Biochemist: The target is prefoldin subunit alpha from a Candidatus Woesearchaeota archaeon: MTKQPKPQNEQELQQMYMQLQQIDAQISEIDKELRLIEQKRVEFLKLSEDLEKINDSKANSNSFSNVGAGIFAETKLTNTKEFMINVGANTYVKKSLREVQALLNTQSAELEKAEVQLQQNMQMLNMQAQIIQAEMQKSLGM

The starting minibinder is: LKHQAKKLKKKVKKLKKKAKKLKKKVAGGPAKDRPEVRQAQKNISFALKAAEMIINGAPMGELLLAIAELLFSFARGLVERVERRIAANQ

This is the structural model for those sequences.
């Protein structure tokens, strides 16, 4: 039986190709998650700034509020010092500017912890990719 | 296959130049001390060298071309991620 229908090297290369492809996909997913975290942190900063502007404004002043798609409705804010906030399970409580900003800072810190973990995972995946690439190069150079 | 390999060779050369510029930018800023950036830079260099070796050396088949294209795509993605990392720290 004169079998060498496929060299062992080709099977190993296919396996390494599939492994690297999976690692690349996982890296791409982590990159998407990191970009979402950055977007959320920017949103928290903008929100904190907007709440400060409301807090510093005069109550019962006429204003226009964005209701969507560039459409504005004329409104009055009867209370500019307290905000109704969902604290979970559709339970709403009033909180001052400082209390809401403290909550946003807590959520931002949680996002920072998630970011660090994702970056560590990314580093691990990049290290695994280096090992596979070195094996691929040995197989090709031989 | 020969036409595809020639196109890939041009892309690899172009990305190598971009990666070299990026390496200089990394070295001149705070990102040079981040382990994930250092590892990414190593992987970029390694992947582009391996892709170039495949394109220039071995007889080209469908599997080898796919591996070279994967290595190029992998390196390009890493370059883009490192670029975003540098821009975020500015």
């Amino acid at each position: 039986m004169t079998k060498q229908p496929k060299p062992q090297n080709e099977q190993e290369l296919q396996q390494m190709y599939m492994q690297l492809q999976q690692i690349d996909a996982q890296i791409s997913e982590i990159d998407k998650e990191l970009r979402l975290i950055e977007q959320k942190r920017v949103e928290f900063l903008k929100l904190s700034e907007d709440l400060e502007k409301i807090n510093d404004s005069k109550a019962n002043s006429n204003s226009f509020s964005n209701v969507g798609a560039g459409i504005f409705a004329e409104t009055k804010l009867t209370n500019t010092k307290e905000f109704m906030i969902n604290v979970g399970a559709n339970t709403y409580v009033k909180k001052s500017l400082r209390e809401v900003q403290a909550l946003l800072n807590t959520q931002s810190a949680e996002l920072e912890k998630a970011e660090v973990q994702l970056q560590q995972n990314m580093q691990m995946l990049n290290m695994q990719a280096q090992i596979i690439q070195a094996e691929m190069q040995k197989s090709l150079g031989m | 296959l020969k036409h595809q390999a020639k196109k890939l060779k041009k892309k690899v050369k172009k990305l190598k130049k971009k990666a070299k510029k990026l390496k200089k930018k990394v070295a001149g800023g705070p990102a040079k001390d981040r382990p994930e950036v250092r590892q990414a830079q190593k992987n970029i260099s390694f992947a582009l060298k391996a892709a170039e070796m495949i394109i220039n050396g071995a007889p080209m088949g469908e599997l080898l071309l796919a591996i070279a294209e994967l290595l190029f795509s992998f390196a390009r993605g890493l370059v883009e991620r490192v670029e975003r990392r540098i821009a975020a720290n500015q």

Structural biologist: All structures and effects here are computed predictions, and real binding may differ.

Biochemist: Is predicted binding lost with p.Arg34Ser, p.Ala66Ile and p.Leu70Ala in the binder?

Structural biologist: Yes, it declines sharply, and no reliable pose emerges. In the baseline, Arg34 has no steady contact, Ala66 rests on target Tyr17, and Leu70 packs against target Tyr17, Leu20 and Gln21. Shrinking the leucine may leave a gap, while isoleucine may crowd the tyrosine.

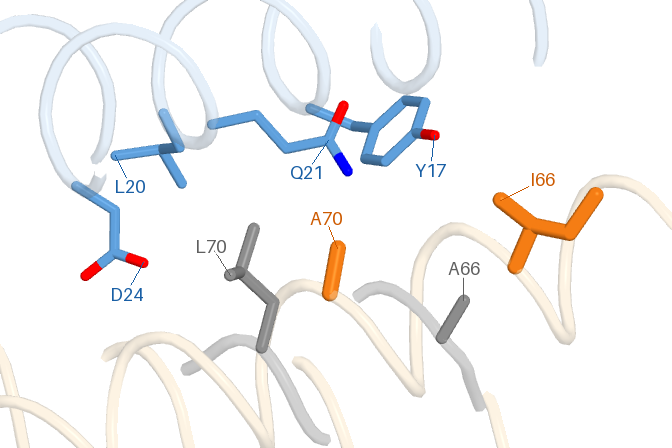
Mutations p.Leu70Ala and p.Ala66Ile near target Tyr17, Leu20 and Gln21, with old side chains gray, new ones orange and target residues blue. Only one of the repeated predictions is pictured each time, with dashes for its possible hydrogen bonds; the text goes by what most predictions agree on, which may be fewer bonds.

Biochemist: Do p.Phe46Tyr, p.Leu63Arg and p.Arg84Asp improve predicted binding?

Structural biologist: No, they make it much worse, leaving the pose uncertain. Phe46 normally lies against target Gln133, Ala134 and Gln137, and Leu63 against target Glu10 and Gln14. Arg84 forms a salt bridge with target Asp31, which an aspartate would probably repel.

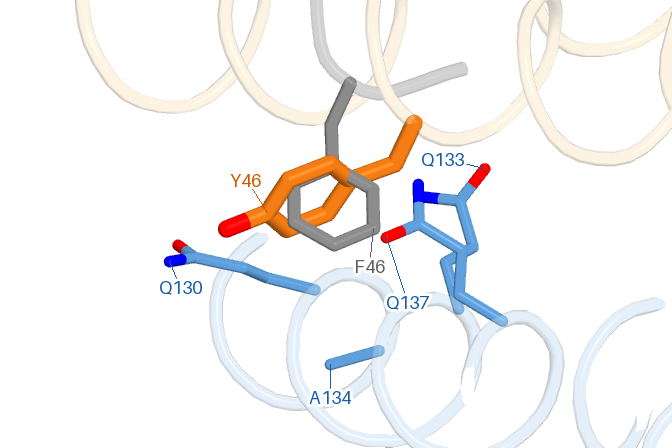
Mutation p.Phe46Tyr near target Gln133, Ala134 and Gln137.

Biochemist: Do p.Asn43His and p.Leu70Met render the binder less effective in the model?

Structural biologist: Yes, far less effective, with no dependable placement. Asn43 hydrogen-bonds to target Asn126, including its backbone. A histidine ring may fit poorly there, or flexible methionine may fill Leu70's place less well.

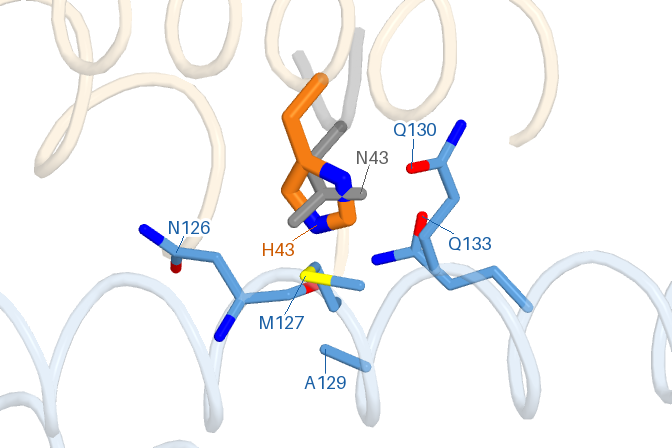
Mutation p.Asn43His near target Asn126 and Gln130.

Biochemist: Do p.Leu70Ala, p.Leu78Ala and p.Arg81Lys make the predicted association less stable?

Structural biologist: Yes, much less stable, and the pose is unresolved. Leu78 only grazes target Asn126, so the likelier costs are Leu70's packing and Arg81, which lies against target Ile27 and forms a salt bridge with target Asp31.

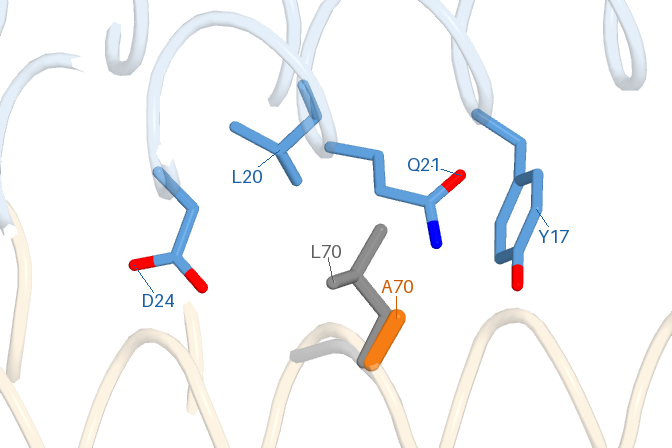
Mutation p.Leu70Ala overlaid on the earlier pose, near target Tyr17, Leu20 and Gln21.

Biochemist: Is modelled binding lost with p.Glu36Gly, p.Phe46Asn and p.Ile54Val?

Structural biologist: No, it's preserved, though the baseline stays. Glu36 has little contact to lose, Asn46 gives up the ring's packing, and Val54 scarcely reaches target Leu140. Binder Gln39 loses contacts too, but Ala50 now meets target Gln133 and Leu71 meets target Leu20, perhaps compensating.

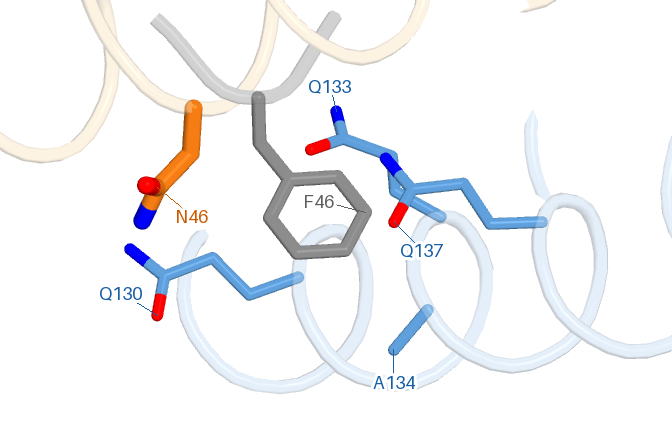
Mutation p.Phe46Asn near target Gln130, Gln133 and Gln137.

Biochemist: Does p.Ala47Val improve predicted binding?

Structural biologist: Yes, and it becomes the baseline. Local contacts don't explain why: alanine's backbone hydrogen bond to target Gln133 disappears, and valine only brushes that residue. The benefit may be indirect, since binder Ile54, Leu70 and Arg81 gain packing with target Met142, Asp24 and Met122, respectively.

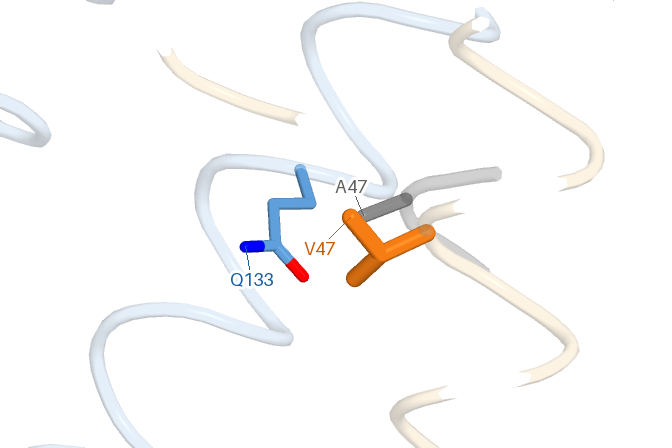
Mutation p.Ala47Val beside target Gln133.

Biochemist: Do p.Val47Asn and p.Leu63Asp leave the modelled binder less effective?

Structural biologist: Yes, far less effective. Asn47 gains a hydrogen bond to target Gln133, but position 63 trades packing on target Gln14 for a negative charge beside target Glu10. That repulsion plausibly outweighs the new bond.

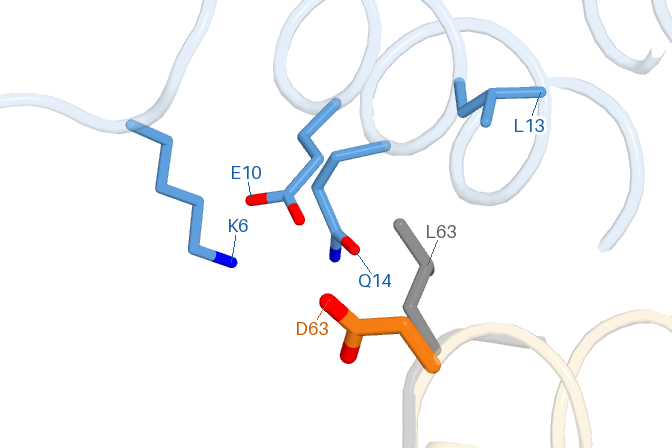
Mutation p.Leu63Asp near target Glu10 and Gln14.

Biochemist: Do p.Ala58Arg and p.Arg81Lys destabilize the predicted association?

Structural biologist: Yes, greatly, and no convincing pose remains. Ala58 sits in a loop without steady contact, whereas Arg81 packs against target Asp31 and Met122. Lysine keeps the charge but may miss arginine's reach and flat tip, although it again arrives with another change.

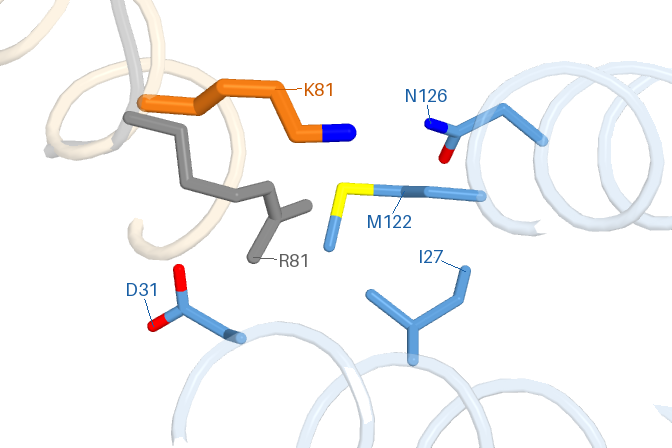
Mutation p.Arg81Lys overlaid on the earlier pose, near target Asp31 and Met122.

Biochemist: Is predicted binding lost with p.Phe74Met and p.Ala88Arg?

Structural biologist: No, it's gained, and both join the baseline. Met74 keeps the phenylalanine's contacts with target Leu20 and Asp24, but drops Ile27 and Ala129. Position 88, previously unengaged, forms salt bridges with target Glu38 and Glu115, despite the target's nearby Arg41. Those bridges may drive the gain, but this step can't separate the mutations.

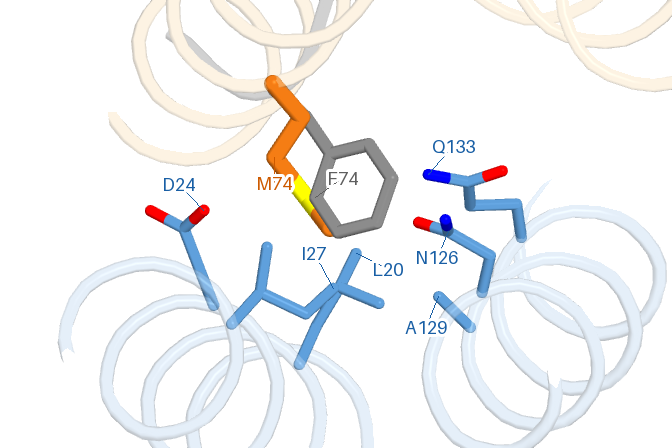
Mutation p.Phe74Met near target Leu20, Asp24, Ile27 and Ala129.

Biochemist: Do p.Leu63Phe, p.Leu70Asn and p.Arg88Lys improve modelled binding?

Structural biologist: No, they make it worse, and the pose shifts. Phe63 keeps target Leu13 and Gln14 but loses Glu10 and Tyr17. Of the leucine's target partners, Asn70 retains only Tyr17. Lys88 still pairs with target Glu38, but not Glu115. Thinner packing seems a likely cost.

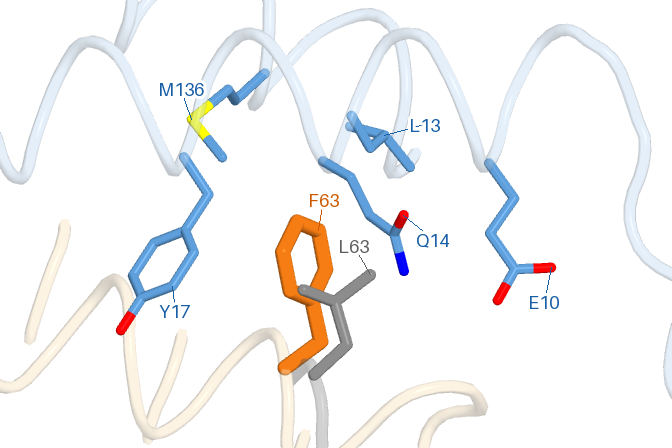
Mutation p.Leu63Phe near target Glu10, Leu13, Gln14 and Tyr17.

Biochemist: Are p.Ala66Tyr, p.Met74Trp and p.Arg88Gln expected to make the binder less effective?

Structural biologist: Yes, much less effective, with a shifted pose. Tyr66 loses alanine's contact with target Tyr17, perhaps because it is too large, and neutral Gln88 forfeits the salt bridges. Trp74 keeps its packing and adds a hydrogen bond to target Asp24, apparently too little to compensate.

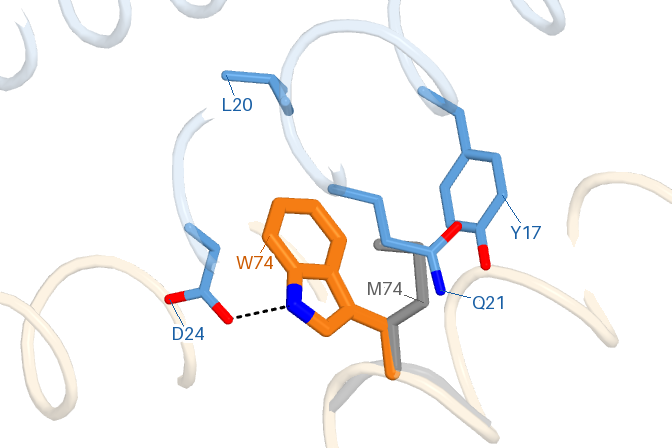
Mutation p.Met74Trp near target Leu20 and Asp24, with the old binder overlaid on the new pose.

Biochemist: Do p.Leu63Ala and p.Arg84Lys make the computed association less stable?

Structural biologist: Yes, it becomes less stable, and the binder sits differently. Leu63 spans target Glu10, Leu13, Gln14 and Tyr17, while alanine only skims Glu10. Lys84 loses the salt bridge to target Asp31, so positive charge alone may not suffice.

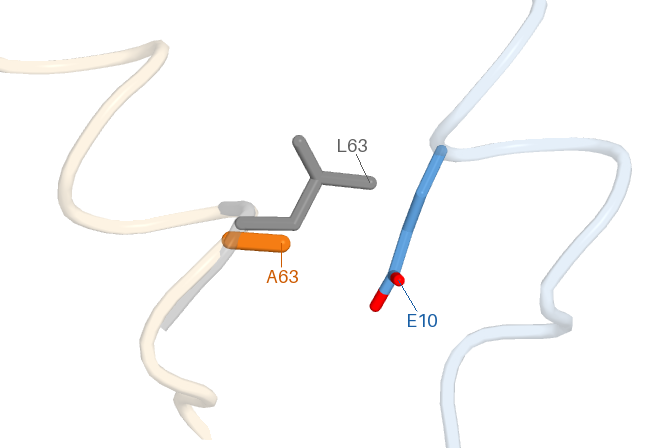
Mutation p.Leu63Ala near target Glu10, with the old binder overlaid on the new pose.

Biochemist: Is predicted binding lost with p.Ile54Ala, p.Leu63Gly and p.Leu64Val?

Structural biologist: Yes, it falls steeply, without a trustworthy pose. Ile54 covers target Leu140 and Met142, and Leu64 also meets Leu140. Each mutation removes hydrophobic bulk, and glycine may also loosen the binder's third helix.

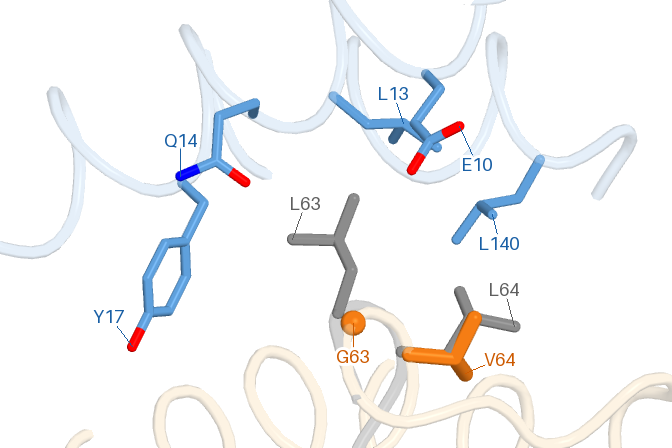
Mutations p.Leu63Gly and p.Leu64Val overlaid on the earlier pose, near target Leu13, Tyr17 and Leu140.

Biochemist: Do p.Leu70Thr, p.Arg84Asn and p.Arg88Asn improve predicted binding?

Structural biologist: No, they make it far worse, and the binder can't be placed reliably. Short, neutral asparagines cannot form salt bridges with target Asp31 or Glu38, and threonine probably covers less of target Tyr17 and Leu20 than leucine does.

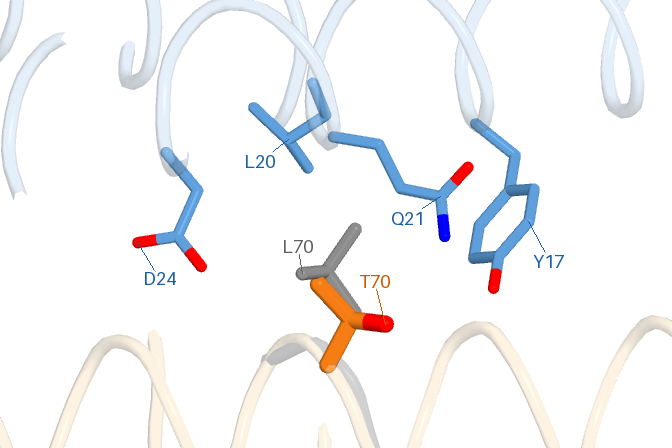
Mutation p.Leu70Thr overlaid on the earlier pose, near target Tyr17 and Leu20.

Biochemist: Do p.Asn43Ala, p.Val47Ala and p.Leu65Met render the binder less effective in the model?

Structural biologist: No, about equally effective, so the baseline stands. Position 43 exchanges a hydrogen bond to target Gln130 for packing on target Asn126. Position 47 still just brushes target Gln133, and 65 stays unengaged. Binder Glu36 and Gln39 gain contact with target Gln123, possibly offsetting the return to alanine at 47.

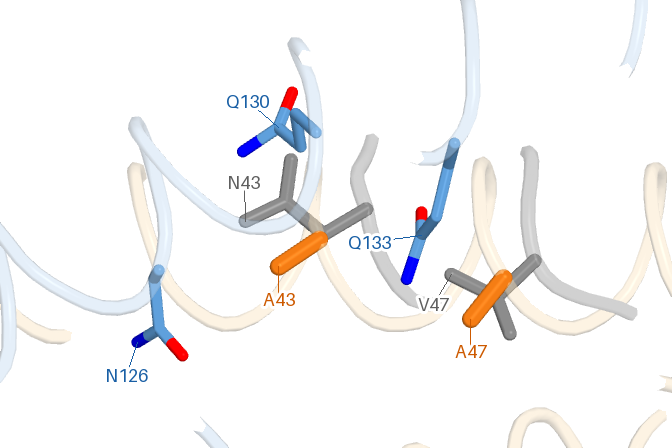
Mutations p.Asn43Ala and p.Val47Ala near target Asn126, Gln130 and Gln133.

Biochemist: Do p.Leu70Tyr and p.Leu71Val make the predicted association less stable?

Structural biologist: Yes, less stable. Tyr70 keeps target Tyr17, Gln21 and Asp24 but loses Leu20, and the shorter Val71 no longer packs properly against target Gln133. The leucines seem to match this surface better.

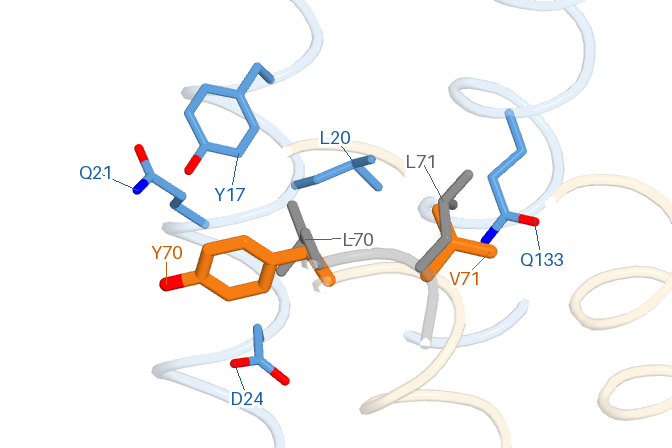
Mutations p.Leu70Tyr and p.Leu71Val near target Tyr17, Leu20 and Gln133.

Biochemist: Is modelled binding lost with p.Lys49Arg?

Structural biologist: No, it's preserved, and the baseline is unchanged. Lysine has no steady partner here, and arginine only grazes target Gln137, so little changes.

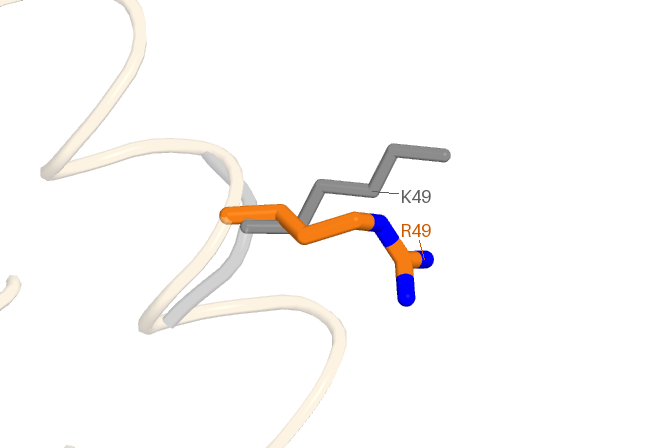
Mutation p.Lys49Arg, with no target residue close enough to draw.

Biochemist: Does p.Met74Arg improve predicted binding?

Structural biologist: No, it's roughly neutral, and methionine stays. Arginine keeps the packing on target Leu20 and Asp24 and adds a salt bridge to Asp24. The cost of shedding water from those charges may cancel the benefit.

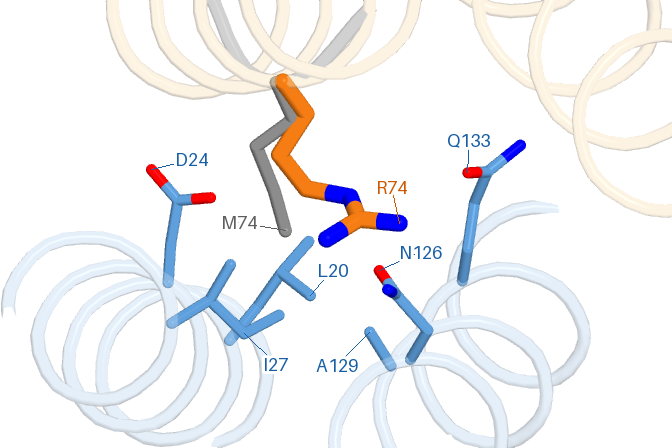
Mutation p.Met74Arg near target Leu20 and Asp24.

Biochemist: Are p.Lys32Asn, p.Pro35Ala and p.Lys42Arg expected to make the binder less effective?

Structural biologist: No, more effective, and all three enter the baseline. None of these positions has a steady contact beforehand. Now Asn32 hydrogen-bonds to target Gln123, and Arg42 to target Gln130 and, through a backbone bond, Gln133. Ala35 stays unengaged. Binder Asn43 releases target Gln130, while Phe46 gains target Met136, Leu140 and Met142. Glutamine amides make good hydrogen-bond partners, though no single mutation can take the credit.

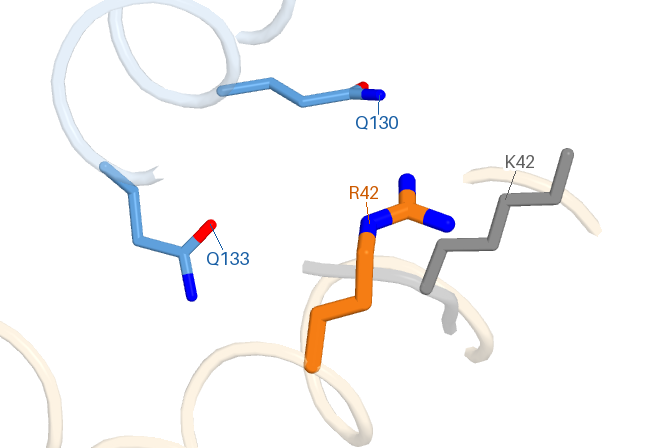
Mutation p.Lys42Arg near target Gln130 and Gln133, with the old binder overlaid on the new pose.

Biochemist: Which design is best overall?

Structural biologist: That one, carrying p.Lys32Asn, p.Pro35Ala, p.Lys42Arg, p.Ala47Val, p.Phe74Met and p.Ala88Arg. It has a confidently modelled interface and is predicted to bind far better than the start: LKHQAKKLKKKVKKLKKKAKKLKKKVAGGPANDRAEVRQAQRNISFVLKAAEMIINGAPMGELLLAIAELLFSMARGLVERVERRIARNQ

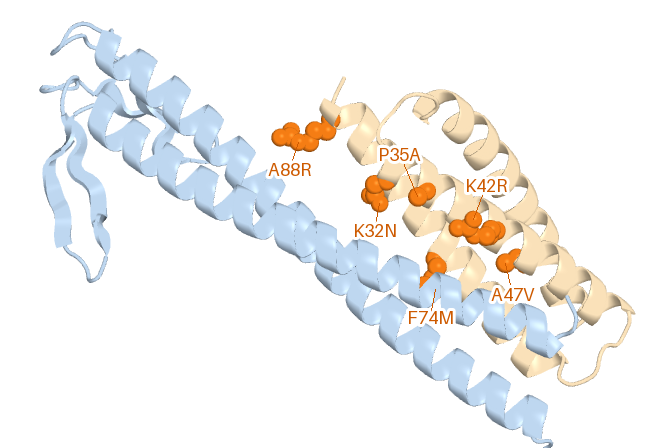
The final complex, with the target pale blue, the binder pale orange and side chains differing from the start as orange spheres.

Biochemist: What does this target want from a binder?

Structural biologist: The predictions favor a hydrophobic strip on the binder's third helix: Leu63, a small Ala66, Ile67, Leu70 and Leu71, covering target Leu13, Tyr17 and Leu20. Position 74 accepts methionine or arginine. Further along, they favor arginines at 81 and 84, facing target Asp31, and at 88, facing target Glu38.

On the second helix, they favor polar Asn32 and Arg42 toward the target's glutamines. Phe46 covers target Met136, Leu140 and Met142, although an earlier design tolerates asparagine there. Valine at 47 helps modestly defined contacts elsewhere, it seems, but is not indispensable.

They disfavor acidic residues facing target Glu10 or Asp31, bulk at binder position 66, and replacing Leu63, Leu70 or the third helix's contact arginines, even with lysine for arginine. Those warnings all come from combined mutations, so each residue's share remains an inference.